Engineering a nanobody against a plasmid-encoded fimbrial regulator

The target is a plasmid-encoded fimbriae regulation protein from Enterobacterales.

Target sequence: MMLNRKDADYYLGKEIMLARIRRGALIPAKVNEEHFWLLIGISSIHSEKIIQALRDYLVFGVSRKDVCERYEVNNGYFSTSLNRLSRISQAAAQMVVYYS

Starting nanobody: QVQLQESGGGLVQAGGSLRLSCAASGRLPINYVLGWYRQAPGKEREFVATILGDSLTYYADSVKGRFTISRDNAKNTVYLQMNSLKPEDTAVYYCAAARYTPLLLLSPGASDFDYWGQGTQVTVSS

Backbone model:
Amino acid sequence: MMLNRKDADYYLGKEIMLARIRRGALIPAKVNEEHFWLLIGISSIHSEKIIQALRDYLVFGVSRKDVCERYEVNNGYFSTSLNRLSRISQAAAQMVVYYS
Amino acid sequence: QVQLQESGGGLVQAGGSLRLSCAASGRLPINYVLGWYRQAPGKEREFVATILGDSLTYYADSVKGRFTISRDNAKNTVYLQMNSLKPEDTAVYYCAAARYTPLLLLSPGASDFDYWGQGTQVTVSS
């Protein structure tokens, strides 16, 4: 059975997203909550405000604007913190072969 | 300093239900693990359930499917809904809290918790 154009575009987009996730990318709304807490647990991020903002963004998909406003977090601080968590996730993804 | 106070214990017949509450005297940050432990006479304190945030939960095998831990952050309260109670569930139940580490959630030891309540007695008669 041949996929039509809409179906093919959907599956290609899904494959690209999955490939990024396998490399450790943190996609908003797509991060599993237990995964999020494991990343926080091995980070040096201790501020409750930033942890709540990152959780709402990565796990629940609340927009960047809304989480920074809701938790009174500076946008630059949010960006720096998100980058730290992303780098930790990327490092963890590279370690998978040593545990599998 | 946070103080924890349990309530809701009592005497119940086997097959019955109870809901325990644990009120905190101050706000517990979302990155704290809250949990329930129990101690039967002559036995060591044993893990029952933990919750991180408001939804990430873990249970001892002996209570899975029967007990539910939940948290109301607005009220600074954690709950333990205990269904299908058995005489073996008879114990003093303690509420506990500590700052999250990955090991605390997955493999909690009693010595890992910083704050404890005074306990509430649950007695399940046959």
């Amino acid at each position: 059975m041949m996929l039509n154009r809409k179906d093919a575009d959907y599956y290609l987009g899904k494959e690209i997203m999955l490939a990024r996730i396998r490399r450790g990318a943190l996609i908003p709304a797509k991060v599993n909550e237990e995964h999020f807490w494991l990343l926080i647990g091995i980070s040096s991020i201790h501020s409750e405000k930033i942890i709540q903002a990152l959780r709402d963004y990565l796990v629940f998909g609340v927009s960047r604007k809304d989480v920074c406003e809701r938790y009174e977090v500076n946008n630059g601080y949010f960006s720096t913190s998100l980058n730290r968590l992303s780098r930790i996730s990327q490092a963890a993804a590279q370690m998978v072969v040593y545990y599998s | 300093q946070v103080q924890l106070q349990e309530s809701g214990g009592g005497l119940v017949q086997a097959g019955g239900s109870l809901r325990l509450s644990c009120a905190a005297s101050g706000r517990l940050p979302i990155n704290y693990v809250l949990g329930w432990y129990r101690q039967a006479p002559g036995k060591e304190r044993e893990f029952v359930a933990t919750i991180l945030g408001d939804s990430l939960t873990y249970y001892a095998d002996s209570v899975k499917g029967r007990f539910t831990i939940s948290r109301d952050n607005a009220k600074n309260t954690v709950y333990l809904q205990m269904n299908s109670l058995k005489p073996e569930d008879t114990a003093v139940y303690y509420c506990a809290a500590a700052r999250y580490t990955p090991l605390l959630l997955l493999s909690p030891g009693a010595s890992d918790f910083d704050y404890w309540g005074q306990g509430t007695q649950v007695t399940v008669s046959s």

The site is mostly helical. Target residues Trp37, Leu38, Ile40 and Gly41 form a largely nonpolar surface, accompanied by Ile51 and Phe60, the charged Glu33, Glu34, Glu48 and Arg55, the polar Gln52, and His46 in a loop. At the start, the nanobody's CDR1 loop lies against target Trp37 and Glu48, CDR2 meets Glu33, Glu34 and Trp37, and CDR3 covers Trp37 and Gly41. Residues are numbered sequentially along each chain, without an antibody numbering scheme. Every structure and outcome here is computed, and none has been measured.

Round 1. The change I30F, in CDR1, scores above the starting design and becomes the running best. Both side chains rest against target Trp37, Glu48, Gln52 and Arg55, and the backbone hydrogen bond to Glu48 persists, although binder Asn31 loses touch with target Ile51. Since position 30 keeps the same partners, the likely explanation is that a broad aromatic ring fills the space among them better than isoleucine does.

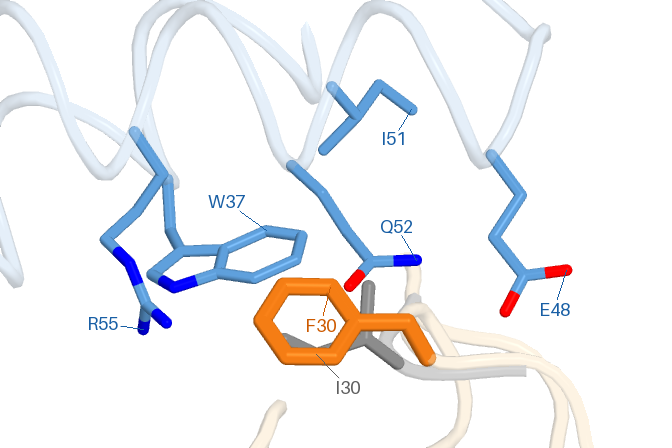
I30F is shown with the old side chain in gray, the new one in orange, and target Trp37, Glu48, Ile51, Gln52 and Arg55 in blue. Here and below, any dashes link polar atoms that lie close in one sampled model; the text follows the consensus of the predictions, so the two can differ.

Round 2. For Y100G, in CDR3, the predicted effect is strongly negative. The tyrosine lies against target Trp37 and Gly41 and hydrogen bonds to the Trp37 backbone, whereas glycine only grazes Gly41 and Ser43. The nanobody shifts, and CDR1 finds contacts with target His46 and Ser43 while giving up others. Tyr100 appears to anchor the orientation of the binder.

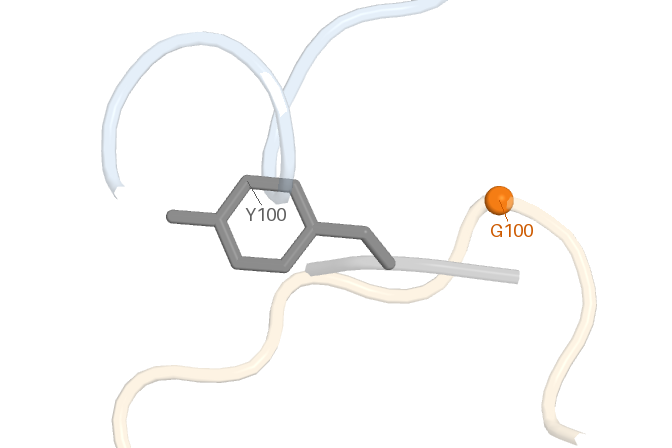
Y100G is shown with the earlier binder superimposed on the new pose.

Round 3. S55I, in CDR2, is inferior by the score. Binder Ser55 hydrogen bonds to target Glu33 and Arg55; isoleucine instead leans on Glu33 and Phe60. The new packing apparently does not repay the loss of a hydroxyl beside these charged groups.

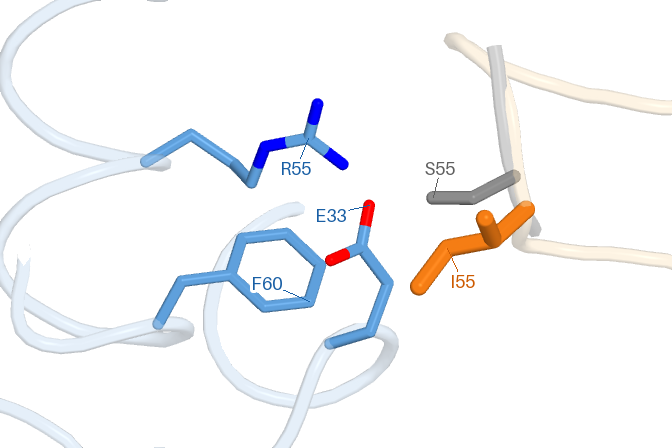
S55I appears with target Glu33, Arg55 and Phe60.

Round 4. With Y58E, also in CDR2, the design scores below the running best. Tyrosine both touches target Glu34 and hydrogen bonds to it, while glutamate makes no lasting contact. A shorter, negatively charged side chain is probably a poor partner for another carboxylate.

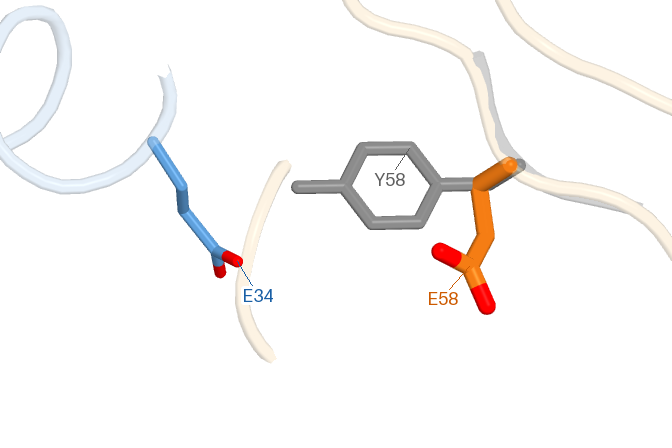
Y58E is drawn beside target Glu34.

Round 5. The predicted effect of L106Y, in CDR3, is about neutral, and the change is not kept. Leucine has no stable contact with the target, whereas tyrosine reaches Glu34 and forms a hydrogen bond. An added bond need not help, perhaps because its polar groups must first give up water.

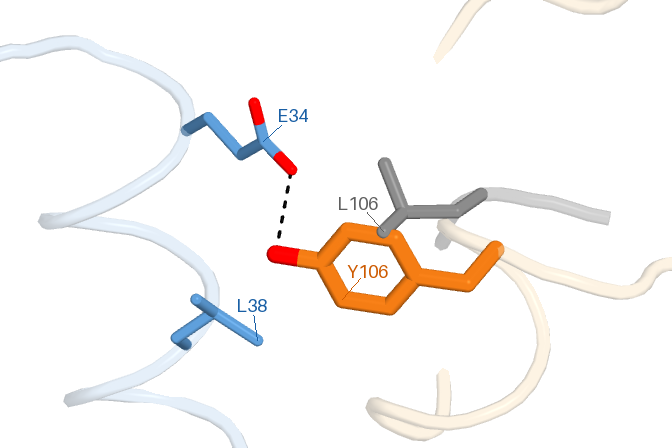
L106Y is shown with target Glu34 and Leu38.

Round 6. Together, L52F and L56F in CDR2 and L105I in CDR3 score far below the running best. Beforehand, binder Leu52 meets target Trp37, Leu56 meets Glu33, Glu34 and Trp37, and Leu105 meets Leu38. The variant cannot be placed reliably on the target. Crowding by the new rings around Trp37 is plausible, but no single change can be blamed.

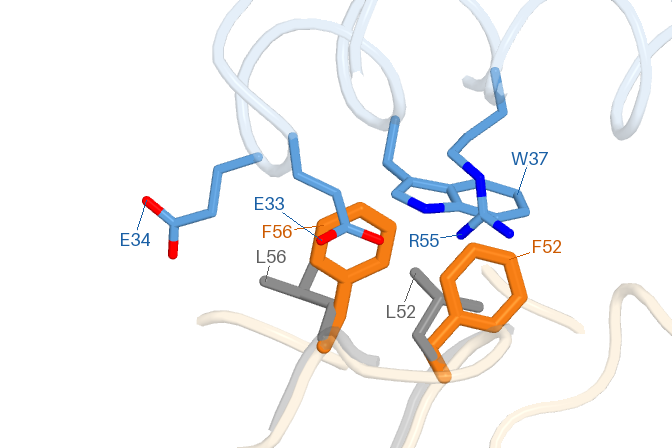
L52F and L56F are overlaid on the earlier pose, with target Glu33, Glu34, Trp37 and Arg55.

Round 7. The combination of F30I, A110P and D112A has a negative predicted effect. Position 30 loses its contact with target Arg55, and binder Leu105 parts from target Leu38. CDR3 positions 110 and 112 have no regular target partner before or after. The result agrees with round 1, although the CDR3 changes could also act through loop shape.

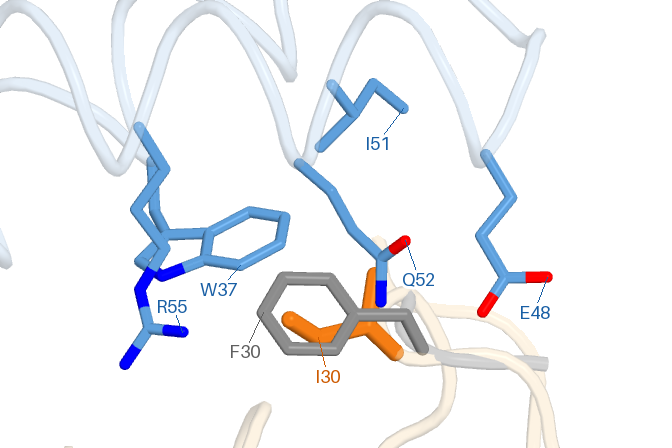
F30I is seen among target Trp37, Glu48, Ile51, Gln52 and Arg55.

Round 8. A variant carrying F30R, S55D and Y100N is far inferior by the score. No dependable binding arrangement emerges, so only the old contacts can guide interpretation. The changes remove the aromatic rings that CDR1 and CDR3 place on target Trp37 and put an acid where serine bonds to target Glu33. Any of these could contribute.

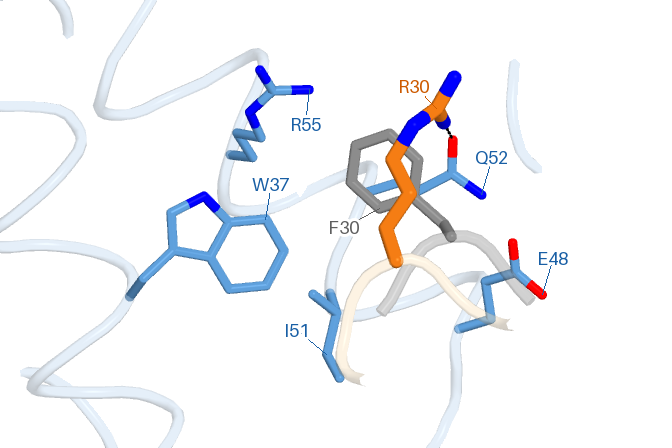
F30R is drawn with target Trp37, Glu48, Ile51, Gln52 and Arg55.

Round 9. S55G alone has a strongly negative predicted effect, and the position of the nanobody becomes uncertain. Glycine lacks the hydroxyl with which serine can bond to target Glu33 and Arg55. It may fare worse than isoleucine because it offers no packing in exchange and also makes CDR2 more flexible.

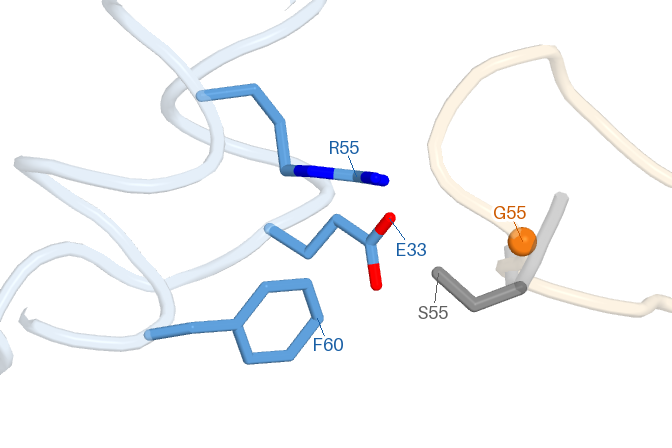
S55G is overlaid on the earlier pose, beside target Glu33, Arg55 and Phe60.

Round 10. With N31Y, D54W and Y100Q, the design scores far below the running best. In CDR1, Tyr31 contacts target Trp37, Glu48 and Ile51 and bonds to the His46 backbone. In CDR2, however, Trp54 trades a salt bridge with target Arg55 for a glancing touch, and binder Ser55 loses its hydrogen bonds. Gln100 keeps the bond to the target Trp37 backbone but lacks the packing of the ring. These losses together seem to outweigh the gains in CDR1.

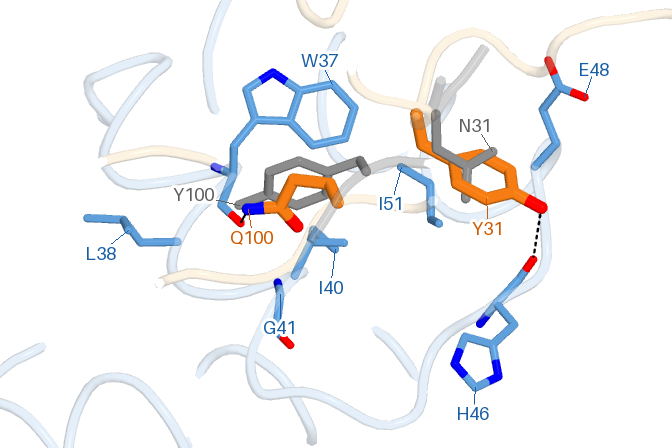
N31Y and Y100Q appear with target residues including Trp37, Gly41, His46, Glu48 and Ile51.

Round 11. F30I, Y32D and T101S jointly have a large negative predicted effect. Ile30 here no longer touches target Trp37 or Arg55. Neither position 32 nor position 101 holds a lasting target contact, yet the interface rearranges: binder Tyr58 loses its bond to target Glu34, and binder Asp54 approaches the like-charged target Glu33. The drop exceeds that of round 7, suggesting that Tyr32 or Thr101 may support the loops indirectly.

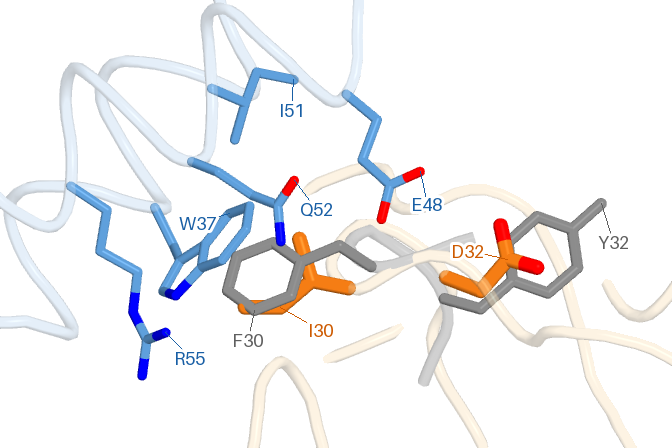
F30I and Y32D are shown with target Trp37, Glu48, Ile51, Gln52 and Arg55.

Round 12. F30V is far inferior by the score and yields no trustworthy placement. Valine is probably too short to span target Trp37, Glu48, Gln52 and Arg55. The single changes at this position follow side-chain size, with phenylalanine ahead of isoleucine and valine well behind.

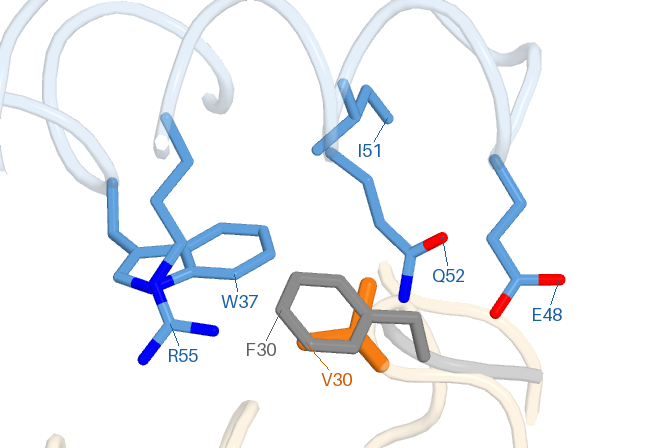
F30V appears among target Trp37, Glu48, Ile51, Gln52 and Arg55.

Round 13. Combining F30R, L52V and P102G gives a design that scores far below the running best. Its placement is again unresolved. The ring at position 30 gives way to a charged chain, while the residues facing target Trp37 and Gly41 from positions 52 and 102 both shrink. Lost nonpolar packing is a reasonable inference, though it cannot be divided among the changes.

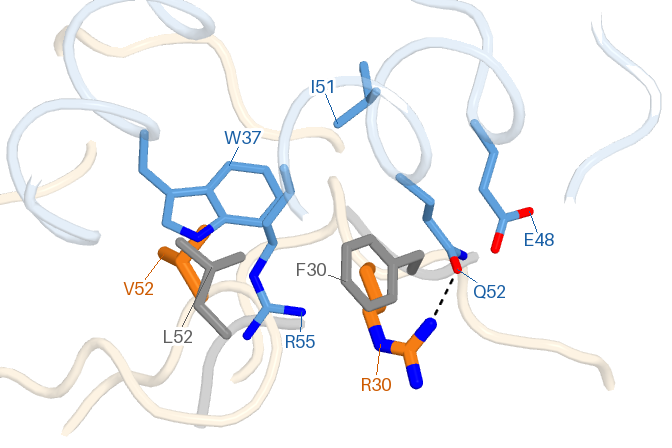
F30R and L52V are drawn with target Trp37, Glu48, Ile51, Gln52 and Arg55.

Round 14. L52I is superior by the score and joins I30F in the running best. Either isomer sits against target Trp37 from CDR2, and the new contacts arise elsewhere. Binder Asn31 bonds to the backbone of target His46 and regains Ile51, while binder Leu105 reaches target Glu34. Moving the side-chain branch nearer the backbone may let the neighboring loops settle more closely.

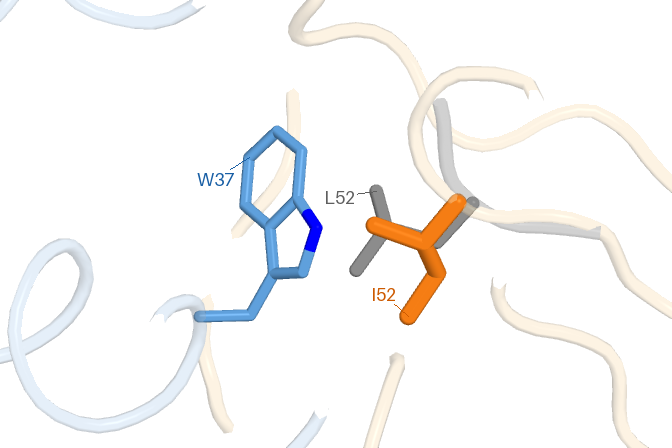
L52I is shown against target Trp37.

Round 15. The predicted effect of Y100F is negative. Phenylalanine still lies on target Trp37, but without a hydroxyl it cannot bond to that residue's backbone. Binder Asn31 also loses its bond to target His46. Read with round 2, this suggests that the hydroxyl and the ring each contribute.

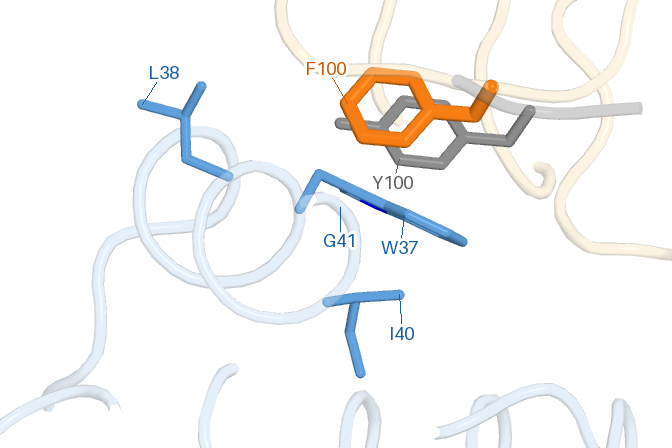
Y100F appears with target Trp37, Leu38, Ile40 and Gly41.

Round 16. R27N, in CDR1, scores below the running best. Arginine forms a salt bridge with target Glu48, which the shorter, neutral asparagine scarcely reaches. Length and positive charge probably both serve this position.

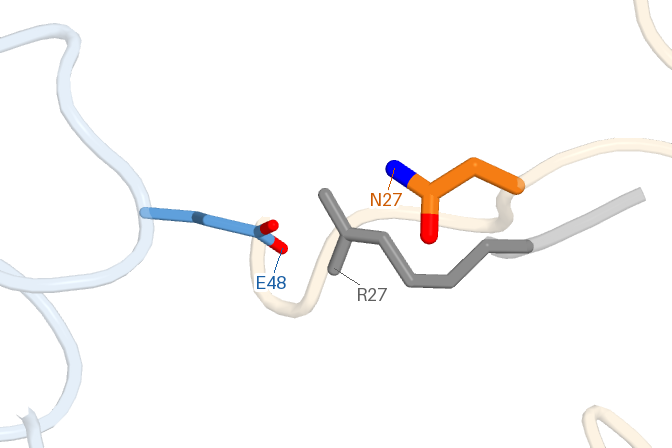
R27N is drawn beside target Glu48.

Round 17. L28I, S55R and P102I together have a positive predicted effect, and all three enter the running best. Position 28, in CDR1, has no persistent target contact either way. In CDR3, Ile102 retains proline's contact with target Gly41 and adds Leu38. Binder Arg55 exchanges serine's hydrogen bonds for packing against target Glu33 and Phe60; unlike the isoleucine of round 3, it brings a charge that may suit Glu33. There are apparent costs: it lies near the target's own Arg55, binder Asp54 nears target Glu33, and binder Asn31 leaves target Trp37 and Ile51. The gain belongs to the set as a whole.

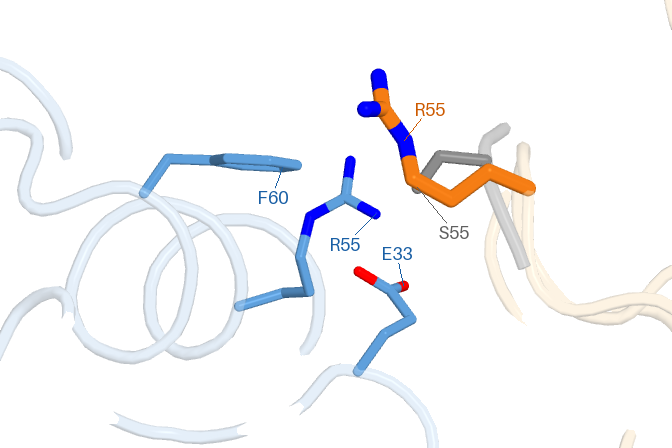
The binder's S55R is shown with target Glu33, Arg55 and Phe60.

Round 18. I102V is inferior by the score. Valine still covers target Gly41 but falls short of Leu38, and the return of binder Asn31 to target Trp37 and Ile51 does not compensate. This supports the inference that nonpolar reach to Leu38 is useful.

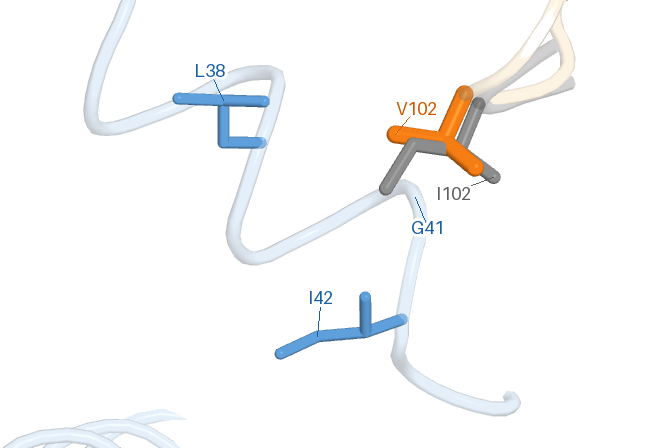
I102V is seen with target Leu38, Gly41 and Ile42.

Round 19. With L56K, in CDR2, the design scores far below the running best. Lysine keeps leucine's contacts with target Glu34 and Trp37 and adds a salt bridge to Glu34, so the contacts do not explain the result. One possibility is that partly burying a charge beside Trp37 costs more than the bridge returns.

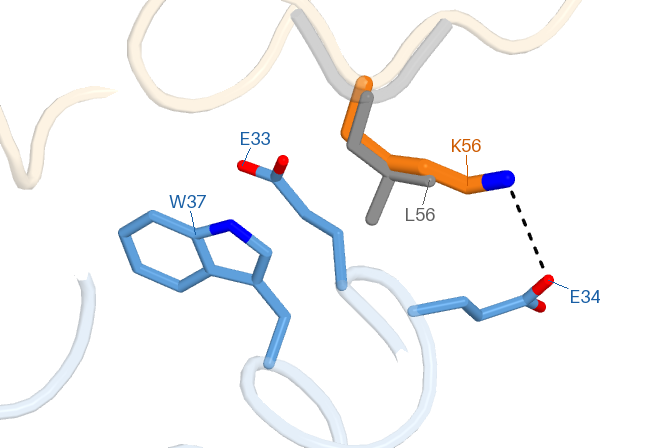
L56K appears with target Glu33, Glu34 and Trp37.

The overall best is the design from round 17, carrying L28I, I30F, L52I, S55R and P102I. It scores far above the starting nanobody, and its interface is predicted with confidence.

Final sequence: QVQLQESGGGLVQAGGSLRLSCAASGRIPFNYVLGWYRQAPGKEREFVATIIGDRLTYYADSVKGRFTISRDNAKNTVYLQMNSLKPEDTAVYYCAAARYTILLLLSPGASDFDYWGQGTQVTVSS

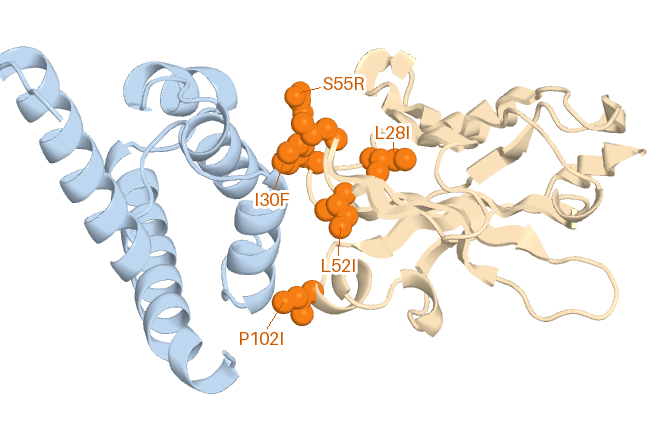
The final complex is shown with the target in pale blue, the binder in pale orange, and the side chains that differ from the start as orange spheres.

The predictions favor a binder that surrounds target Trp37 with well-fitted nonpolar side chains: phenylalanine at 30, isoleucine at 52, leucine at 56 and tyrosine at 100, whose hydroxyl also bonds to the target backbone. Isoleucine at 102 extends this surface over target Leu38 and Gly41. Around that core, they favor binder Arg27 paired with target Glu48 and binder Tyr58 bonded to target Glu34. At binder position 55, serine is preferred to isoleucine or glycine, while arginine is supported only in combination with other changes.

The predictions disfavor smaller side chains at 30 and 100, valine in place of isoleucine at 102, removal of the Tyr100 hydroxyl or the Arg27 salt bridge, glutamate at 58 and lysine at 56. An extra polar contact with target Glu34, whether from position 56 or 106, brings no predicted gain.